# Fitting a minibinder to the edge of an AbiEii/AbiGii toxin

The target is a nucleotidyl transferase of the AbiEii/AbiGii toxin family, from Pseudomonadota: MTVKIIKNPGASVRARLLARAKEHGEDYQRILTRYAIERLLFRLSQTEAGDSYLLKGAMLFVTWPEHVFRPTGDLDLLGHGDPDPDAIAKLFAQICKVELPADGISFDPDTLTVEAVREADKYQGVRLKLNGELDRAVIRVQIDIGFGDHVYPPPKRGEFPGLLPDLPRANILMYPPETVVAEKFEAMIRFGEANGRVKDFHDVWITTRTFRFDMATVVEAVNGTLQRRETAIPTEMPVGLSEVFAAIVEEQGLWKGFLRRNPPMLKPPPFEDLQDELRRFFGPIIAGLAKPESAKGLWDPDGVTWR

The starting design is a 76-residue minibinder: NRRLFRAIRRVARRAARRLGPSPLHVPFRTRADDGTRLRVTLVLYPDGTLTAYVRALSDPDTVVVYDFDLEEFIRQ

Predicted complex (target, then binder):
């Protein structure tokens, strides 16, 4: 048996988070949001429903090597459970009631809002919002939950890193990097030349610089995502990886604007060089979609090539 | 504090029967030996640790944390 006394855990945590923000040159509001999301994920992991949700999006990148990305924004999840908004609202109200006094944050179920998200009248998922309170700081958290997307290979459990060393961590299911690149590739096909989502190009690029891949596994992930989303299998490189698109991005200042608003920890190459890396990654994948038996090779993220 | 630890042991024994692969959080209320009203949250971990977070209702900003070996503690 060991004994520890914590006075005013909210004030203590807030002071430590501020000190961390100053020491690492990080934005304090972003640190508060990241902390709220970390502690909400911990509470989710303490419920049986935690096995029905996968971490994806910007907060997934927090679980990768520290040099990878400095995330901002919301929590994104894939749900495998009941997609009914009322059932999800009930679940997250229960999650708010999971207590860990030492982490100093509370989540108010009375601030919970849940709305269906639709695109062209088709159900896409649920958007939740709720407030966390840390000492006197109010932190608005947005959670986007999608349903029905293809996940391959089978997802693995991982720990969400803690901002404070003495708190228990969330152990949760996570999107495979193969699924990350599959979904971003599908988006490039879907949006074509009208694609203003240059952050998706950055996300794919950082993923290809971080992980080794088996070519057959990536082909299966891409094929499954395309089939699930009813997107035609490409026979040639998507326009988003073309010189025409690079000219649009440069003329409109999209890439420079993105990097200015979102200074990355790992400096990306010029956009056209980034596209060249992505063409090396996706070229064999496109061939493998047409002829799966030809999909053999291992991606080397350090050499930026298939071997 | 005998009253507190007796209450923790009783609740932990019952909760241990429901322990699965995920940690189990069990809130309850009790009194200290001096009659102080306490709010307790137990966390039972699958690895055999038991943590108790204890606060007085009259001083909610002070948290006393106890860590136990679950099997050893409930056997007592």
């Amino acid at each position: 048996m060991t004994v520890k006394i914590i006075k005013n855990p909210g004030a203590s945590v807030r002071a430590r988070l501020l000190a961390r923000a100053k020491e690492h040159g990080e934005d304090y509001q972003r640190i508060l949001t990241r902390y709220a999301i970390e502690r909400l994920l911990f509470r989710l992991s303490q419920t049986e429903a935690g096995d029905s949700y996968l971490l994806k999006g910007a907060m997934l990148f927090v679980t990768w090597p520290e040099h990878v990305f400095r995330p901002t924004g919301d929590l994104d999840l894939l749900g495998h459970g009941d997609p009914d908004p009322d059932a999800i609202a009930k679940l997250f109200a229960q999650i708010c009631k999971v207590e860990l006094p030492a982490d100093g944050i509370s989540f108010d179920p009375d601030t919970l809002t849940v709305e269906a998200v639709r695109e062209a009248d088709k159900y896409q998922g649920v958007r939740l919002k709720l407030n966390g309170e840390l000492d006197r700081a109010v932190i608005r958290v947005q959670i986007d939950i999608g349903f029905g997307d293809h996940v391959y290979p089978p997802p693995k459990r991982g720990e969400f890193p803690g901002l404070l060393p003495d708190l228990p961590r969330a152990n949760i299911l996570m999107y495979p990097p193969e699924t990350v690149v599959a979904e971003k590739f599908e988006a490039m096909i879907r949006f074509g030349e009208a694609n203003g989502r240059v952050k998706d190009f950055h996300d794919v690029w950082i993923t290809t610089r971080t992980f080794r891949f088996d070519m057959a596994t990536v082909v299966e992930a891409v094929n499954g995502t395309l089939q699930r989303r009813e997107t035609a299998i490409p026979t040639e490189m998507p326009v988003g990886l073309s010189e025409v698109f690079a000219a649009i991005v440069e003329e409109q200042g999209l890439w420079k604007g993105f990097l200015r608003r979102n200074p990355p920890m790992l400096k990306p190459p010029p956009f056209e060089d980034l596209q060249d890396e992505l063409r090396r990654f996706f070229g064999p994948i496109i061939a493998g979609l047409a002829k799966p038996e030809s999909a053999k090779g291992l991606w080397d993220p350090d050499g930026v090539t298939w071997r | 504090n005998r009253r507190l630890f007796r209450a923790i042991r009783r609740v932990a024994r019952r909760a241990a029967r429901r322990l699965g692969p995920s940690p189990l959080h069990v809130p309850f209320r009790t009194r200290a030996d001096d009659g102080t009203r306490l709010r307790v949250t137990l966390v039972l971990y699958p690895d055999g640790t038991l943590t108790a977070y204890v606060r007085a209702l009259s001083d909610p900003d002070t948290v006393v944390v106890y860590d136990f070996d679950l099997e050893e503690f409930i056997r007592q």

The binder's fourth strand pairs with the target's N-terminal strand through backbone hydrogen bonds to Thr2, Lys4 and Ile6. Its second and third strands meet a neighboring target patch made of Glu99, Leu100 and Pro101, and one of its loops reaches Gln46 on a target helix.

None of these binders has been made or tested, so every structure and outcome here is computed. Each step changes the template, meaning the best design so far, and changes always refer to binder positions.

## The paired strands and their surroundings

The first step combines P23F, Y53W and D67E. In the template, loop residue Pro23 rests against target Gln46, third-strand Tyr53 covers target Leu100 and Pro101, and fourth-strand Asp67 hydrogen-bonds to target Thr2 through both backbone and side chain. The calculation disfavors the combination. The variant has no reliable placement on the target, so contacts cannot show which larger side chain is responsible.

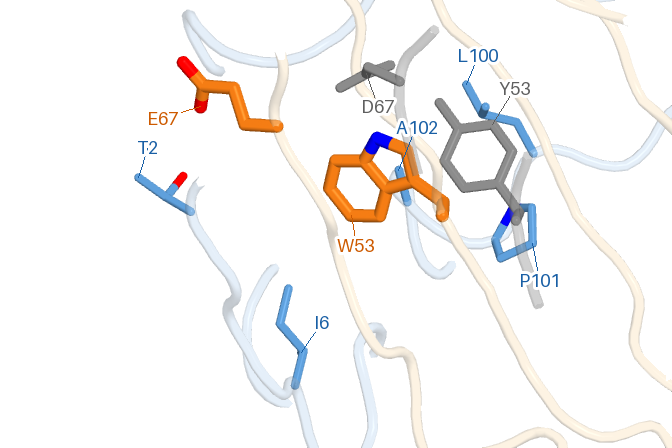
Y53W and D67E near target Thr2, Leu100 and Pro101, with old side chains in gray, new ones in orange and target residues in blue. These views use one predicted model apiece and draw its polar contacts as dashes; the discussion ignores those that don't recur across predictions.

Next come T62Y, V64L and D67I, all on the fourth strand. Thr62 grazes target Ile5, Ile6 and Lys7, Val64 leans on target Ile5, and Asp67 bonds to target Thr2. By the model, this variant is less likely to bind, and its position is uncertain. Isoleucine cannot make aspartate's side-chain hydrogen bond, which may contribute.

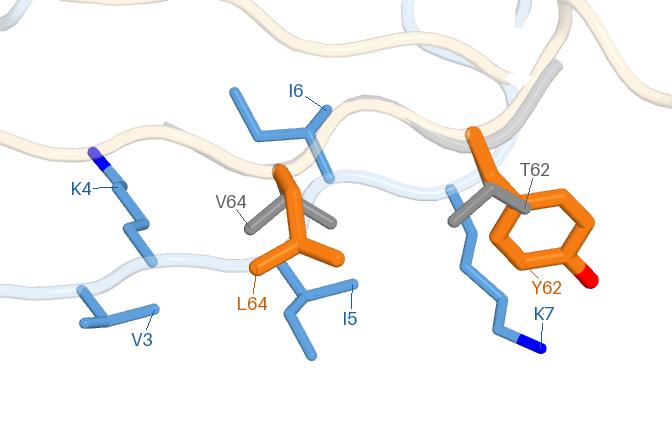
T62Y and V64L laid onto the template's pose, beside target Val3 through Lys7.

## The face of the sheet

V43Y changes a second-strand valine that has no lasting contact with the target. The modelled interaction gets much stronger, and the variant becomes the template. The binder shifts, and Tyr43 lies against target Phe42, Gln46 and Leu100 while hydrogen-bonding to the backbone of target Glu99. Binder Arg55 also gains a salt bridge to that glutamate. The ring probably spans a gap to hydrophobic surface that valine is too short to reach.

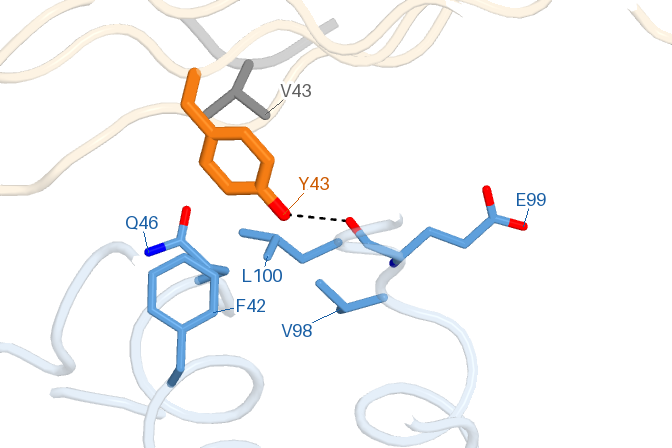
V43Y among target Phe42, Gln46, Glu99 and Leu100.

The following step makes P23Q, Y43Q and V65Y. Pro23 now only brushes target Gln46, Tyr43 sits at the target's Phe42 patch, and Val65 pairs its backbone with target Lys4. The calculation strongly disfavors the set and finds no dependable binding arrangement. Losing the ring at 43 is a plausible cause, though the other changes may share the blame.

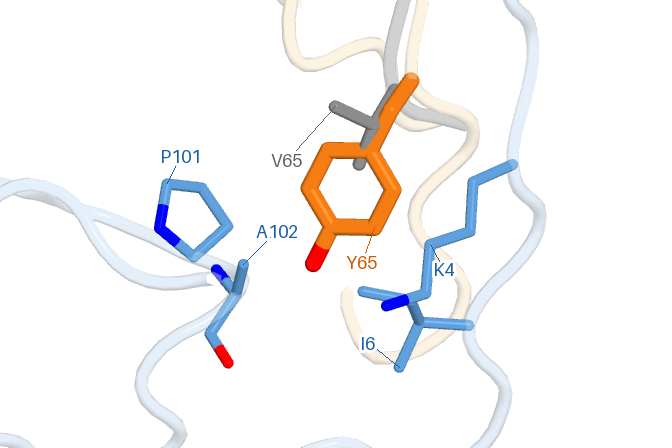
V65Y superimposed on the template's pose, near target Lys4, Ile6, Pro101 and Ala102.

Y43K, V63E and V64F replace that same tyrosine and two fourth-strand valines. Val63 pairs with target Ile6 and touches target Pro101, while Val64 meets target Ile5. Together they are expected to reduce affinity sharply, and the model cannot place the binder with confidence. Putting charges against largely nonpolar surface may be costly.

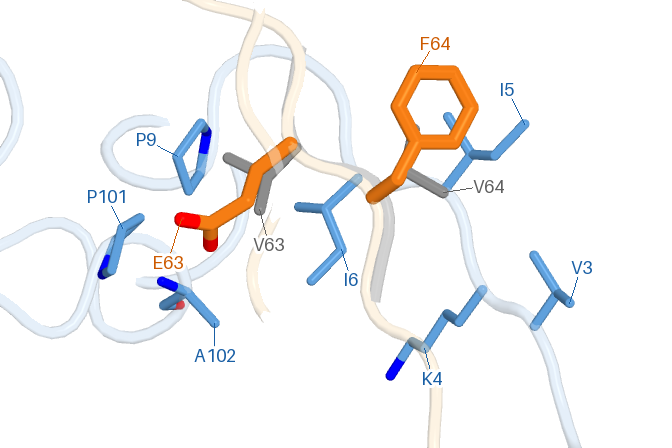
V63E and V64F laid onto the template's pose, with target Ile5, Ile6, Pro9 and Pro101.

Y53F removes just the hydroxyl from a ring that covers target Leu100, Pro101 and Ala102. The variant is far less likely to bind, by the model, and no convincing complex emerges. The hydroxyl seems to matter, but the contacts do not explain why, since they show no hydrogen bond from it to the target.

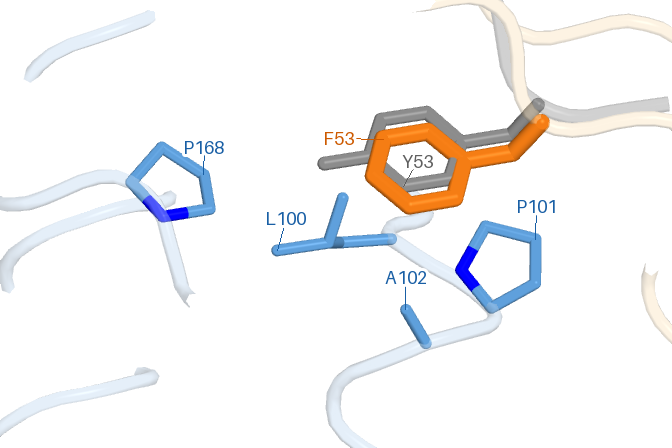
Y53F beside target Leu100, Pro101, Ala102 and Pro168.

## The target's N-terminus and helix

Y66I changes a fourth-strand tyrosine that rests on target Val3. The calculation favors it, and it is carried forward. Ile66 touches both Met1 and Val3 of the target, and binder Asp67 recovers its side-chain hydrogen bond to target Thr2. A fully nonpolar side chain probably suits this methionine and valine better.

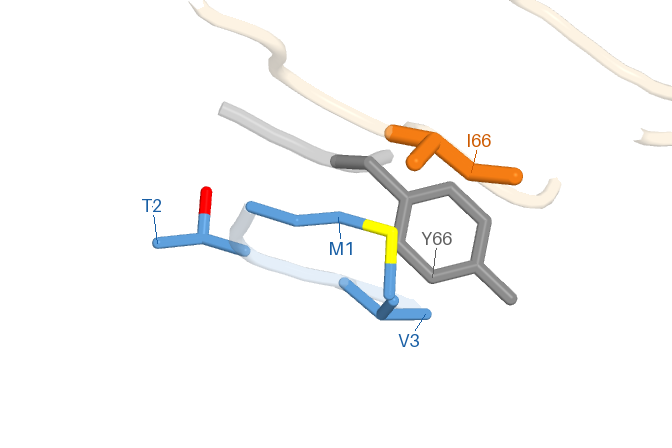
Y66I next to target Met1, Thr2 and Val3.

Y43S shortens the residue that contacts target Phe42, Gln46 and Leu100 and bonds to the backbone of target Glu99. The modelled interaction gets much weaker, with no trustworthy placement. Serine keeps a hydroxyl, so this single change suggests that tyrosine's value lies in its reach and broad ring. That also fits the results with valine, glutamine and lysine.

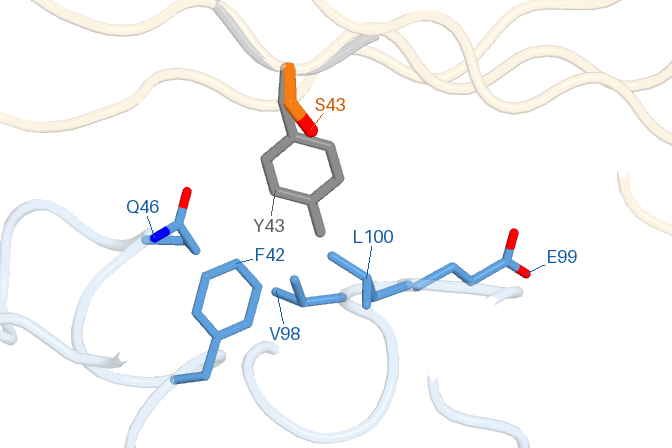
Y43S overlaid on the template's pose, among target Phe42, Gln46, Glu99 and Leu100.

## The binder's loop and the Pro101 patch

S22G, P23H and T41W arrive together. In the loop, Ser22 skims target Asp51 and Pro23 rests on target Gln46, while second-strand Thr41 hardly reaches target Glu99. The set is expected to enhance affinity and becomes the template.

Trp41 lies across target Glu99 and Pro101. His23 only grazes target Gln46, but the backbones of binder Gly22 and Leu24 now hydrogen-bond to it, and Leu24 settles against both it and target Leu100. In exchange, binder His25 leaves target Val98, and Tyr43 gives up its contact with target Gln46 and its bond to target Glu99. The broad indole and a rearranged loop may both help, but their effects cannot be separated.

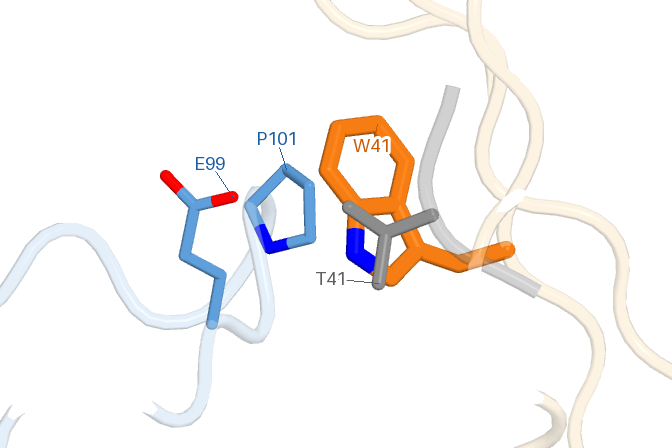
T41W with target Glu99 and Pro101.

The next changes are L19R, L24V and V63Y. Leu19, in the first helix, makes no steady contact, Leu24 touches target Gln46 and Leu100, and Val63 sits against target Pro9 and Pro101. The calculation strongly disfavors the variant. Val24 keeps the backbone bond to target Gln46 but trades target Leu100 for Phe42, Tyr63 keeps valine's partners, and Arg19 stays off the interface. These modest differences do not readily explain so large a drop.

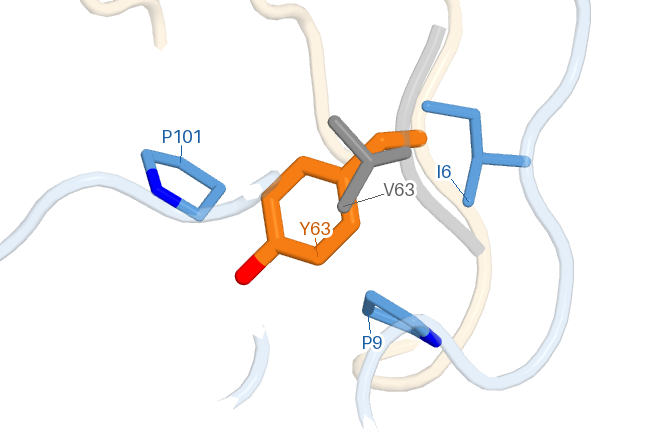
V63Y near target Ile6, Pro9 and Pro101.

W41M, Y45L and V63W follow. Trp41 covers target Glu99 and Pro101, second-strand Tyr45 touches target Pro168, and Val63 meets target Pro9 and Pro101. By the model, binding becomes much less likely. Met41 and Trp63 keep their predecessors' partners, but Leu45 loses contact. Binder Leu24 also comes away from target Leu100, and Tyr53 from target Pro101. Two lost rings, or extra bulk at 63, may loosen the fit.

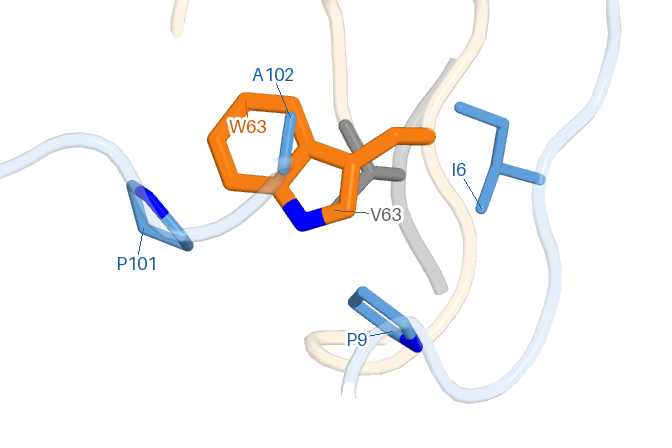
V63W beside target Ile6, Pro9, Pro101 and Ala102.

Another step joins G22I, Y45V and Y53E. Gly22 bonds to target Gln46, Tyr45 meets target Pro168, and Tyr53 spans target Leu100 through Ala102. The modelled interaction weakens greatly, leaving the binder's position unresolved. A carboxylate on that nonpolar patch is one likely problem, and a branched residue may also strain the loop.

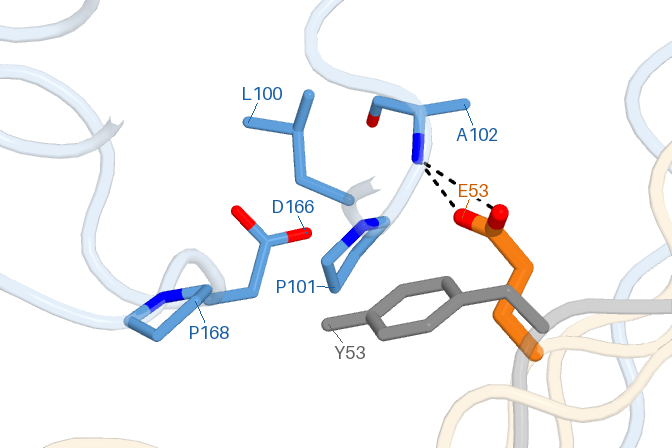
Y53E with target Leu100, Pro101, Ala102, Asp166 and Pro168.

## Across the sheet, from Met1 to Glu99

A15L, V26R and I66F alter the binder's helix, loop and fourth strand, respectively. Ala15 and Val26 have no regular target partners, while Ile66 touches target Met1 and Val3. The calculation favors the trio, which becomes the template. Phe66 keeps both contacts, binder Val64 regains target Ile5, and Leu15 and Arg26 remain off the interface. This fits a nonpolar preference at 66, though the other changes could act through the binder's own fold.

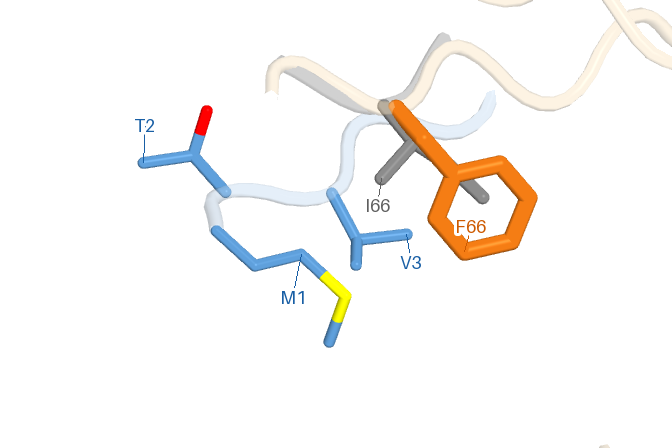
I66F alongside target Met1, Thr2 and Val3.

G22Y, Y53L and V65E replace the glycine bonded to target Gln46, the tyrosine over target Leu100 through Ala102, and the valine paired with target Lys4. They are expected to reduce affinity greatly, even though new contacts appear. Tyr22 reaches target Glu159, Pro168 and Arg169, and Glu65 forms a salt bridge with target Lys4. However, binder Leu53 and Arg55 both lose target Pro101, and Tyr43 moves from target Phe42 to Leu100. Gains at the rim may not repay disturbed packing at the center.

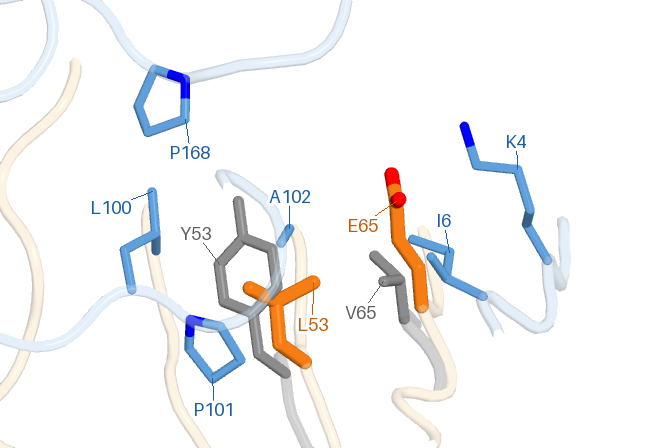
Y53L and V65E near target Lys4, Leu100, Pro101 and Ala102.

R55E reverses the charge of a third-strand residue lying against target Pro101. The calculation disfavors it. Glu55 scarcely reaches the proline, and binder Tyr53 loses its contact there too. Glutamate offers a shorter chain for packing and may also be repelled by target Glu99.

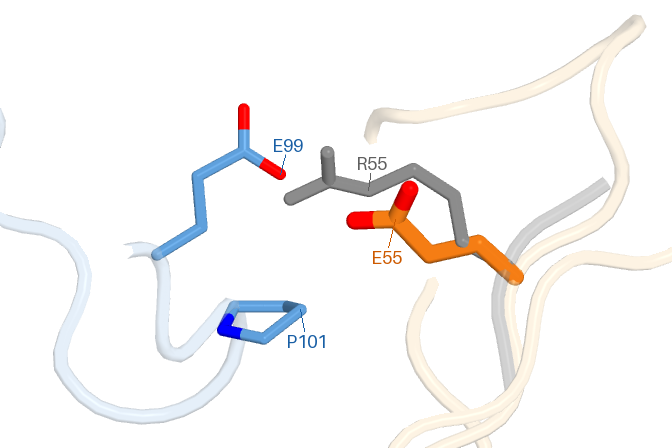
R55E beside target Glu99 and Pro101.

## What this surface asks of a binder

The best design carries A15L, S22G, P23H, V26R, T41W, V43Y and Y66F relative to the start. The calculation favors it by a wide margin over the starting design and predicts its interface with confidence.

Its sequence is: NRRLFRAIRRVARRLARRLGPGHLHRPFRTRADDGTRLRVWLYLYPDGTLTAYVRALSDPDTVVVFDFDLEEFIRQ

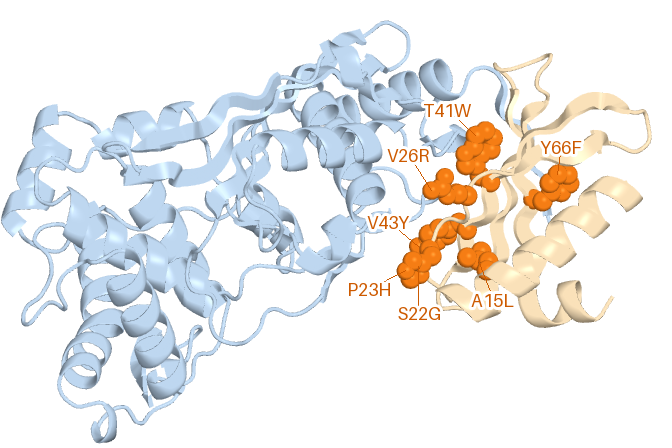
The whole final complex, with the target in pale blue, the binder in pale orange and side chains that differ from the start as orange spheres.

The predictions favor a binder strand paired with the target's N-terminus through the backbones of positions 63, 65 and 67. The best design keeps valines at 63 to 65 and aspartate at 67. A nonpolar side chain at 66, isoleucine or phenylalanine, suits target Met1 and Val3.

On the sheet's face, single changes support tyrosine at 43 near target Phe42, tyrosine at 53 over target Leu100 through Ala102, and arginine at 55 against target Pro101. Binder Trp41, Tyr45, and the Gly22 and Leu24 that hold target Gln46 are supported only by combined changes. The salt bridge from binder Arg39 to target Glu99 appears in both the starting and final designs, but no step probes it.

The predictions argue against shrinking Tyr43, replacing Tyr53 even with phenylalanine, or making position 55 acidic. More tentatively, they also discourage bulk or charge at 63.